# Fitting a minibinder to a Pseudomonas response regulatory domain

Let's begin with the surface the binder covered. Our target was a response regulatory domain-containing protein from Pseudomonas, and the site was largely helical, with a short loop alongside. Much of it was hydrophobic, with a few acidic and polar side chains among the oily ones.

Here is the target sequence: MRSHVLVVEDDDILRWLMSEAVTHFGHRVTDCANADDALAALARLPNLALVITDVRMPGHMDGLGLAKAIWAEHPELPVIIVSGHSVFPPGFLPANARFIRKPCTLDILNSAIAELLPAH

And here is the 66-residue minibinder we started from: SRKEREKVIRKLYKRFFPEEAGEIDSILDELNDDAVSILYNVLIKYKGSADDAQTAVRTFLALKLN

Predicted starting complex, target first:
């Protein structure tokens, strides 16, 4: 049974690329272009196992705002935050979250996913 | 197979990046089989538009080469 991963990315091409990579790693993917659609997907899709979000997204809520909303409502749901500019502050992330700096390799992304997904 | 995907990648990369065509061998040497498969799929998906193909490949390489 494949884990269901939510990919949140505002750029169409990058969103497709991230979804293709996660699918290639063997997971089911739903993707969203913004935080509001991601929150709607969380309410609608009860079996999401992981969220991957970029930090910088246009609109009211960026990826850190989305992550904080997830931590408040779904503290058990792991989150991977992908960013080109963020420094990884001590103690900022819960134990089930990861910060990945861009650019990253596919191996780094896959390893973070594997660390955070439940074992079969 | 990876050899067959590399043939297609080389053809499409040289078409969309003619001034950078010599870089493809070193790019492929750095990619594992999963990354080659993803690059192949990127080029197939966007081959209908040179601008989209160039953007998609550059985005992929920014995610991969580090």
């Amino acid at each position: 049974m494949r884990s269901h991963v939510l990919v949140v990315e505002d750029d169409d091409i990058l969103r497709w690329l991230m979804s293709e990579a996660v699918t290639h790693f063997g997971h089911r993917v739903t993707d969203c272009a913004n935080a509001d659609d991601a929150l709607a997907a969380l309410a609608r899709l009860p079996n999401l196992a992981l969220v991957i979000t970029d930090v910088r997204m246009p609109g009211h809520m960026d990826g850190l705002g989305l992550a904080k909303a997830i931590w408040a409502e779904h503290p058990e749901l792991p989150v991977i935050i992908v960013s080109g500019h963020s420094v990884f502050p001590p103690g900022f992330l819960p134990a089930n979250a990861r910060f990945i700096r861009k650019p990253c390799t596919l191996d780094i992304l896959n390893s973070a996913i594997a660390e955070l997904l439940p074992a079969h | 197979s990876r050899k067959e995907r590399e043939k297609v990648i080389r053809k499409l990369y040289k078409r969309f990046f003619p001034e950078e065509a010599g870089e493809i061998d070193s790019i492929l040497d750095e990619l594992n089989d999963d990354a080659v498969s993803i690059l192949y799929n990127v080029l197939i998906k966007y081959k209908g538009s040179a601008d989209d193909a160039q953007t998609a490949v550059r985005t992929f390489l920014a995610l991969k080469l580090n």

Everything I'll tell you about structures and outcomes came from computational prediction, and none of it was measured at the bench.

At the start, the binder's third helix lay along target Ile13, Trp16, Leu17, Glu20, Ala21 and His24. Its fourth helix also met Ile13 and Leu17, and the end of the chain reached the target's loop at Pro103 and Thr105. Each round altered the running best and was compared with it.

## 1. Y46I and N66I

The opening round combined Y46I with N66I, and it scored below the starting design. Binder Tyr46, in the third helix, had rested against target Ile13, while Asn66, at the binder's tail, had touched target Pro103. With both replaced, the binder could no longer be placed reliably. Isoleucine may have lacked the reach of the tyrosine ring, but I can't separate that from the change at the tail. Neither was kept.

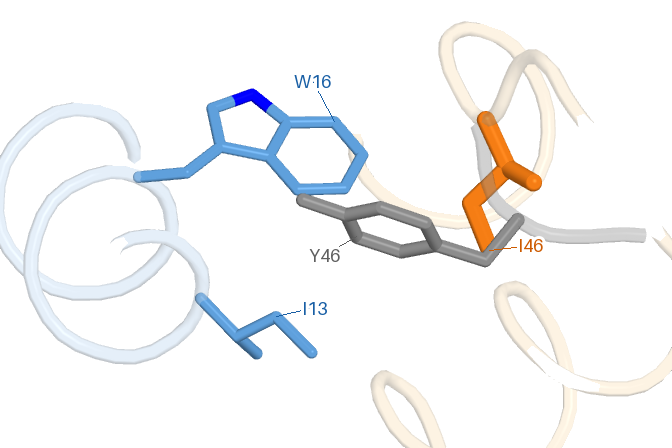
Y46I is shown beside target Ile13 and Trp16, with the old side chain in gray, the new one in orange and the target's residues in blue. These views use one predicted model apiece and draw its polar contacts as dashes; the text counts only contacts that most of the models share.

## 2. L63S

With L63S, the design scored far below the running best. Binder Leu63, in the fourth helix, had shared a backbone hydrogen bond with target Thr105, whereas the serine variant had no dependable binding position. Now, serine has the same backbone atoms, so that bond alone didn't explain the result. My inference is that a small polar side chain suited this hydrophobic neighborhood poorly.

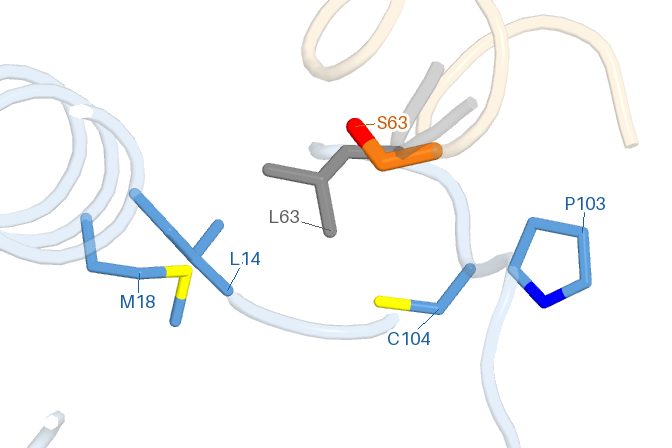
L63S is overlaid on the earlier design's pose, near target Leu14, Met18, Pro103 and Cys104.

## 3. D34P and N66D

D34P and N66D together scored about level with the running best. Binder Asp34, in the third helix, had leaned on target His24 and hydrogen-bonded to it, and binder Asn66 had met target Pro103. Neither replacement held a consistent contact, and the binder sat differently on the target. So a similar score concealed a different arrangement. We stayed with the starting design.

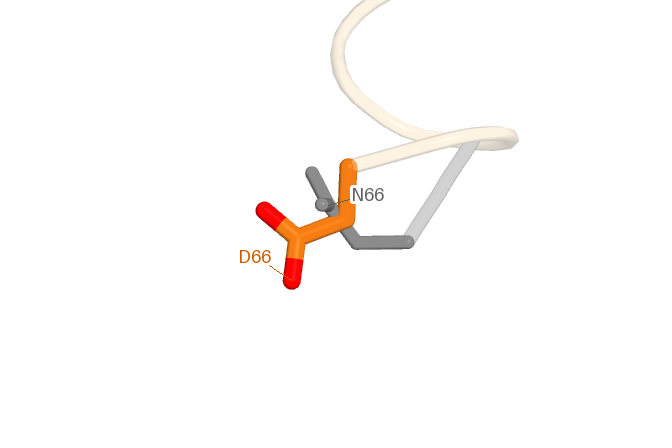
N66D is shown with the old binder laid onto the new pose, and no target residue near enough to draw.

## 4. A56M

Next came A56M, which scored below the running best. Binder Ala56, in the fourth helix, had only grazed target Ile13 and Leu17. You might read such light contact as room to grow, yet with methionine the binder's placement became uncertain. Perhaps the gap was too narrow for a long side chain.

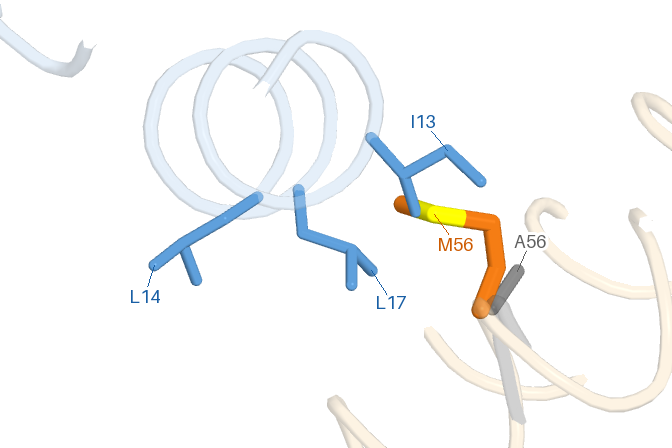
A56M is superimposed on the earlier pose, with target Ile13, Leu14 and Leu17.

## 5. V42A and L63M

This round paired V42A with L63M, and the result scored far above the running best. In the third helix, binder Val42 had touched target Trp16 and Leu17, and the smaller alanine kept only Trp16. At binder position 63, the backbone bond to target Thr105 gave way to methionine nestling against target Leu17, Met18 and Leu106. Elsewhere, binder Asp52 gained contact with target Ile13.

Methionine is unbranched and flexible, so it may have followed this oily surface more closely, while alanine may have let the third helix settle. The credit belonged to the pair, and both were carried forward.

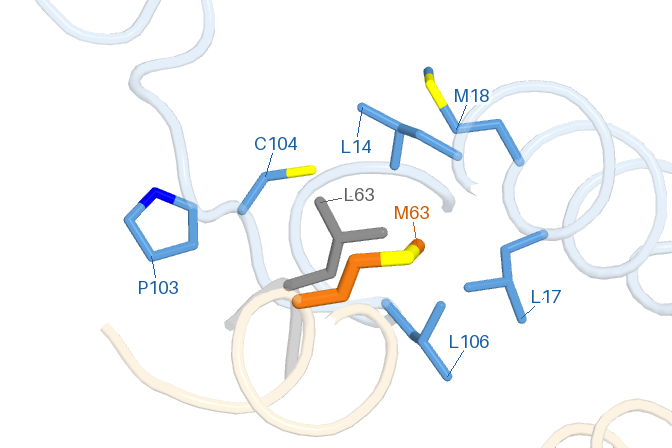
L63M appears among target Leu14, Leu17, Met18, Pro103, Cys104 and Leu106.

## 6. Y46R

Y46R scored far below that new running best. The ring of binder Tyr46 had by now been lying against both Ile13 and Trp16 of the target, and with arginine there was no trustworthy complex to inspect. A flexible, charged side chain was probably a poor substitute for a flat aromatic face. That reading also fit round 1, where the ring was likewise removed.

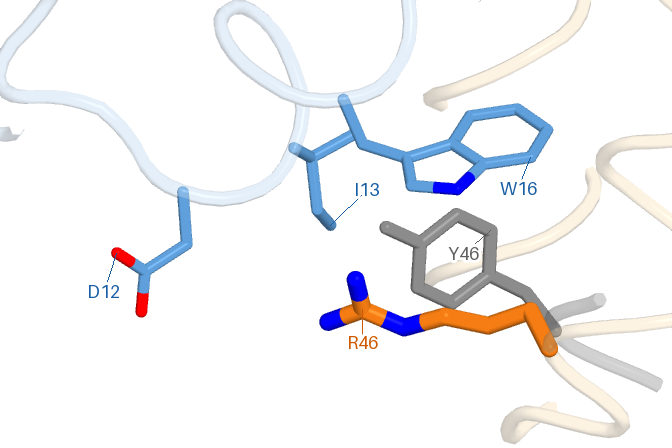
Y46R is laid onto the earlier pose beside target Asp12, Ile13 and Trp16.

## 7. D34Q and I38V

The variant carrying D34Q and I38V scored far below the running best. Binder Asp34 had rested on target His24, and glutamine instead hydrogen-bonded to that residue's backbone. One helical turn along, binder Ile38 had spanned target Glu20, Ala21 and His24, but the shorter valine lost Ala21. Notice that a new hydrogen bond guaranteed nothing. The lost packing may have mattered more, although neither change was tried alone.

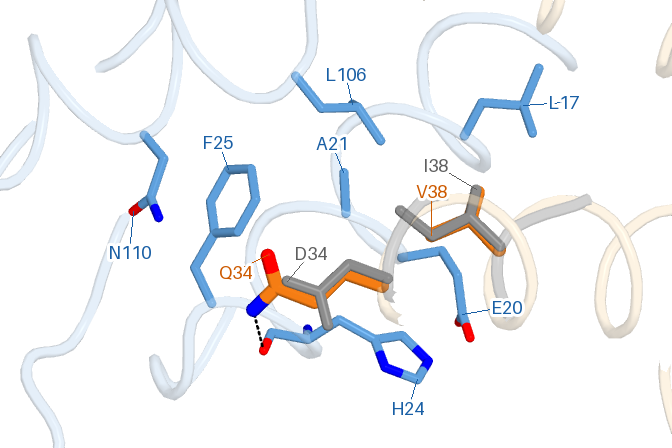
I38V and D34Q are shown with target residues including Glu20, Ala21, His24 and Phe25.

## 8. S37H and F60N

When S37H and F60N went in together, the score fell far below the running best. Binder Ser37, in the third helix, had just brushed target His24, and binder Phe60, in the fourth, had covered target Leu17. The variant's position on the target was unresolved. Trading a large nonpolar ring for a small amide plausibly left Leu17 exposed, though the bulkier histidine could also have interfered.

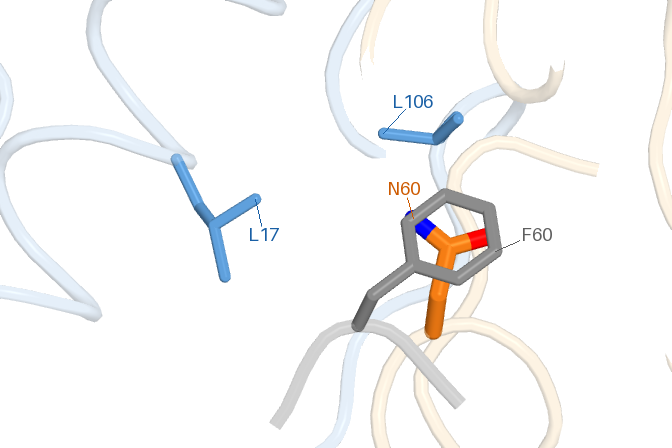
F60N is overlaid on the earlier pose, next to target Leu17 and Leu106.

## 9. K64H and L65H

K64H with L65H left the score essentially unchanged. Near the end of the binder's fourth helix, His64 touched target Leu106 as lysine had, and His65 skimmed target Thr105 as leucine had. Quite different chemistry gave much the same contacts, which suggested some tolerance at this edge. The design from round 5 remained the running best.

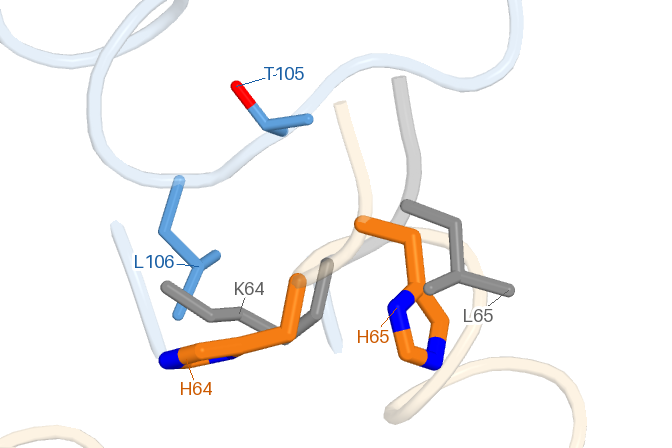
K64H and L65H are drawn alongside target Thr105 and Leu106.

## 10. K45T

On its own, K45T scored far below the running best. Binder Lys45, in the third helix, had lain against target Trp16, and the threonine variant yielded no reliable arrangement. We tend to think of lysine as a charge, but it also has a long hydrocarbon stem that can stretch across an aromatic ring. Threonine, short and less comfortable in a helix, probably couldn't do that job.

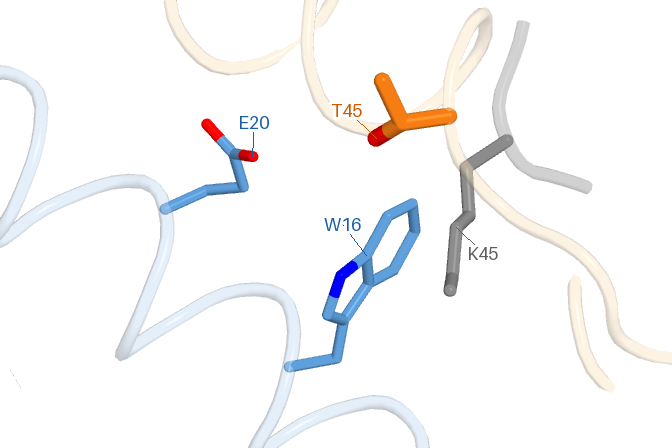
K45T is seen with target Trp16 and Glu20.

## 11. A42Y

For A42Y, the score came in far below the running best. Binder Ala42 had sat directly against target Trp16, and with tyrosine the prediction settled on no convincing complex. Valine and alanine had both been accommodated here, so the likely trouble was size, with a large ring holding the helix away from the target.

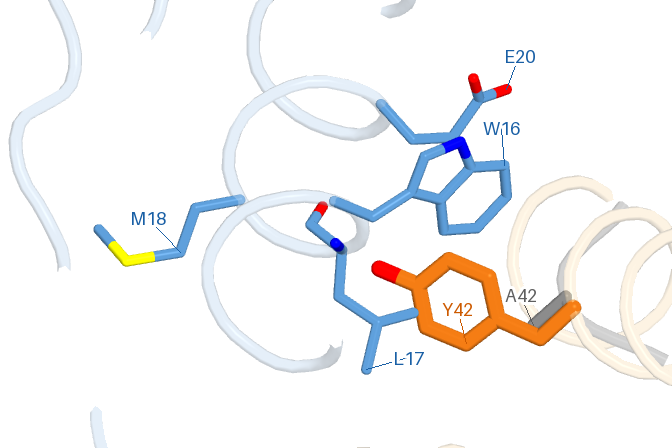
A42Y is placed on the earlier pose, among target Trp16, Leu17, Met18 and Glu20.

## 12. D34M

D34M scored above the running best. Where binder Asp34 had contacted only target His24, methionine kept that contact and extended to target Phe25. A long nonpolar side chain seemed to suit these neighboring rings. Neither proline nor glutamine had reached Phe25, though each had come with another change. Met34 joined the running best.

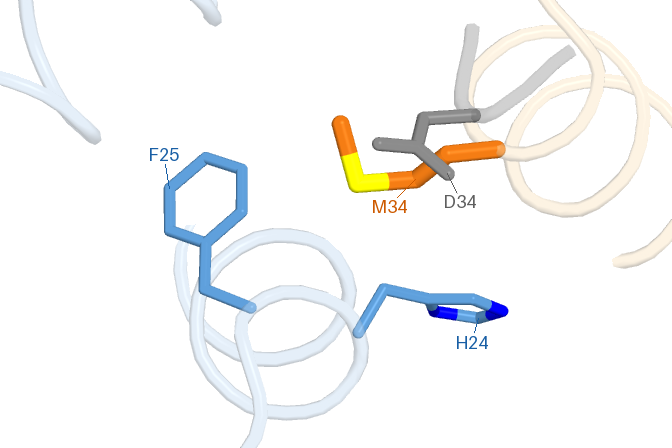
D34M is pictured next to target His24 and Phe25.

## 13. I38N and K45I

Together, I38N and K45I scored far below the running best. Binder Ile38 had fitted against target Glu20, Ala21 and His24, and binder Lys45 against target Trp16, but the new variant's placement was too uncertain to read. Asparagine made a nonpolar contact polar, and isoleucine, like threonine before it, was shorter than lysine and branched. Either change could have been responsible.

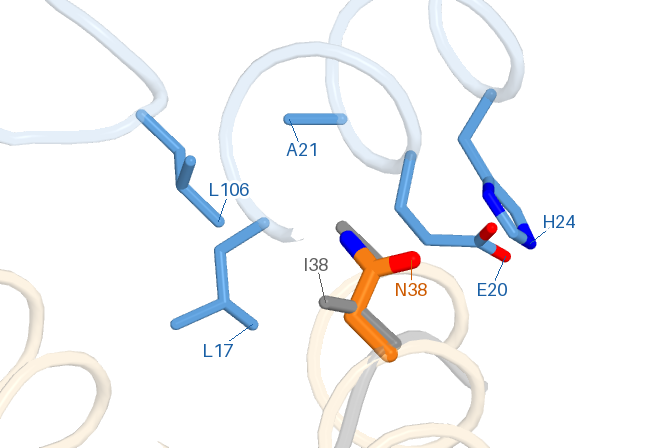
I38N is superimposed on the earlier pose, with target Leu17, Glu20, Ala21, His24 and Leu106.

## 14. K64A

With K64A, the design scored above the running best. By this stage, binder Lys64 made only glancing contact with target Thr105 and Leu106, and alanine merely brushed Leu106. Those contacts didn't account for the gain. Alanine favors helices and may have steadied this end of the binder, but that's conjecture. The change was carried forward.

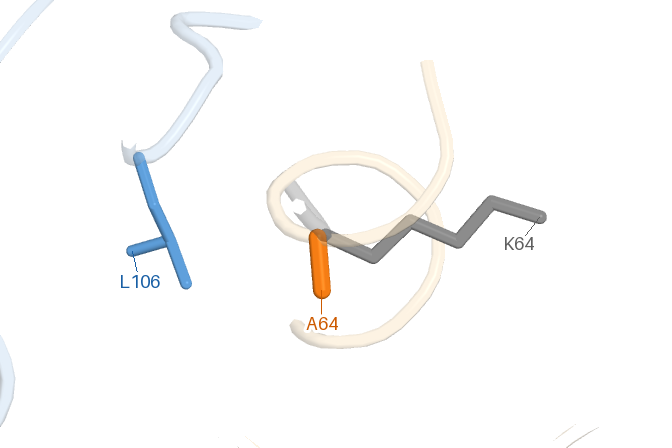
K64A is shown near target Leu106.

## 15. A56G and M63L

The combination of A56G and M63L scored far below the running best. Binder Gly56 grazed target Ile13 and Leu17, just as alanine had. Binder Met63 had by now come to rest on target Leu106, with a hydrogen bond between their backbones, and leucine preserved both interactions. So the contacts offered no explanation. Glycine may have loosened the fourth helix, or branched leucine may have fitted less well than methionine.

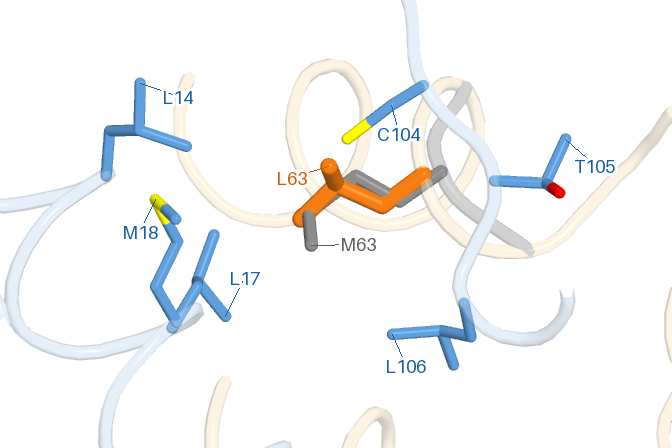
M63L appears with target Leu14, Leu17, Met18, Cys104, Thr105 and Leu106.

## 16. N41K

N41K scored roughly on a par with the running best. Binder Asn41, in the third helix, had touched target Trp16 and hydrogen-bonded to target Glu20. Lysine kept the Trp16 contact and formed a salt bridge with Glu20. One polar partnership apparently stood in for another, perhaps because charges pay a price for leaving water. Asparagine stayed.

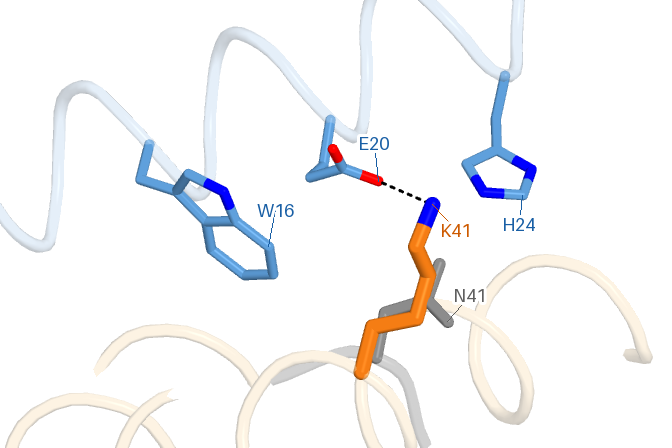
N41K is drawn beside target Trp16, Glu20 and His24.

## What the predictions favored

The best design overall came from round 14. It carried D34M, V42A, L63M and K64A, scored far above the start, and had a confidently predicted interface.

Here is its sequence: SRKEREKVIRKLYKRFFPEEAGEIDSILDELNDMAVSILYNALIKYKGSADDAQTAVRTFLAMALN

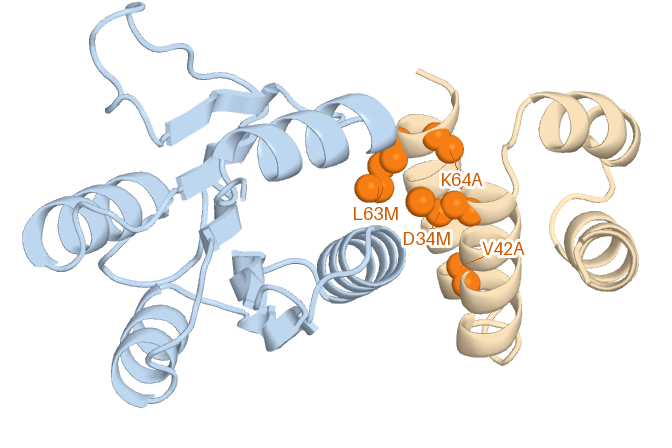
The whole final complex is shown with the target in pale blue, the binder in pale orange and the side chains that differ from the start as orange spheres.

So what should you take away? Along the binder's third helix, the predictions favored a long nonpolar side chain at 34, reaching target His24 and Phe25, and isoleucine at 38, over target Ala21. Around target Trp16, they favored a small residue at binder position 42, a long lysine at 45 and an aromatic ring at 46. At 41, either asparagine or lysine served as a partner for target Glu20.

On the binder's fourth helix, the favored arrangement set Asp52 and Thr55 against target Ile13, Thr59 and Phe60 against target Leu17, and Met63 against target Leu106, with alanine at binder positions 56 and 64. The preferences for Ile38, Phe60 and methionine over leucine at 63 rested on paired changes, so hold those more loosely.

The predictions argued against adding bulk at binder positions 42 and 56, shortening 45, swapping the ring at 46 for a charge, or putting a small polar residue at 63. Above all, they favored covering this target's hydrophobic surface with side chains sized to the room available.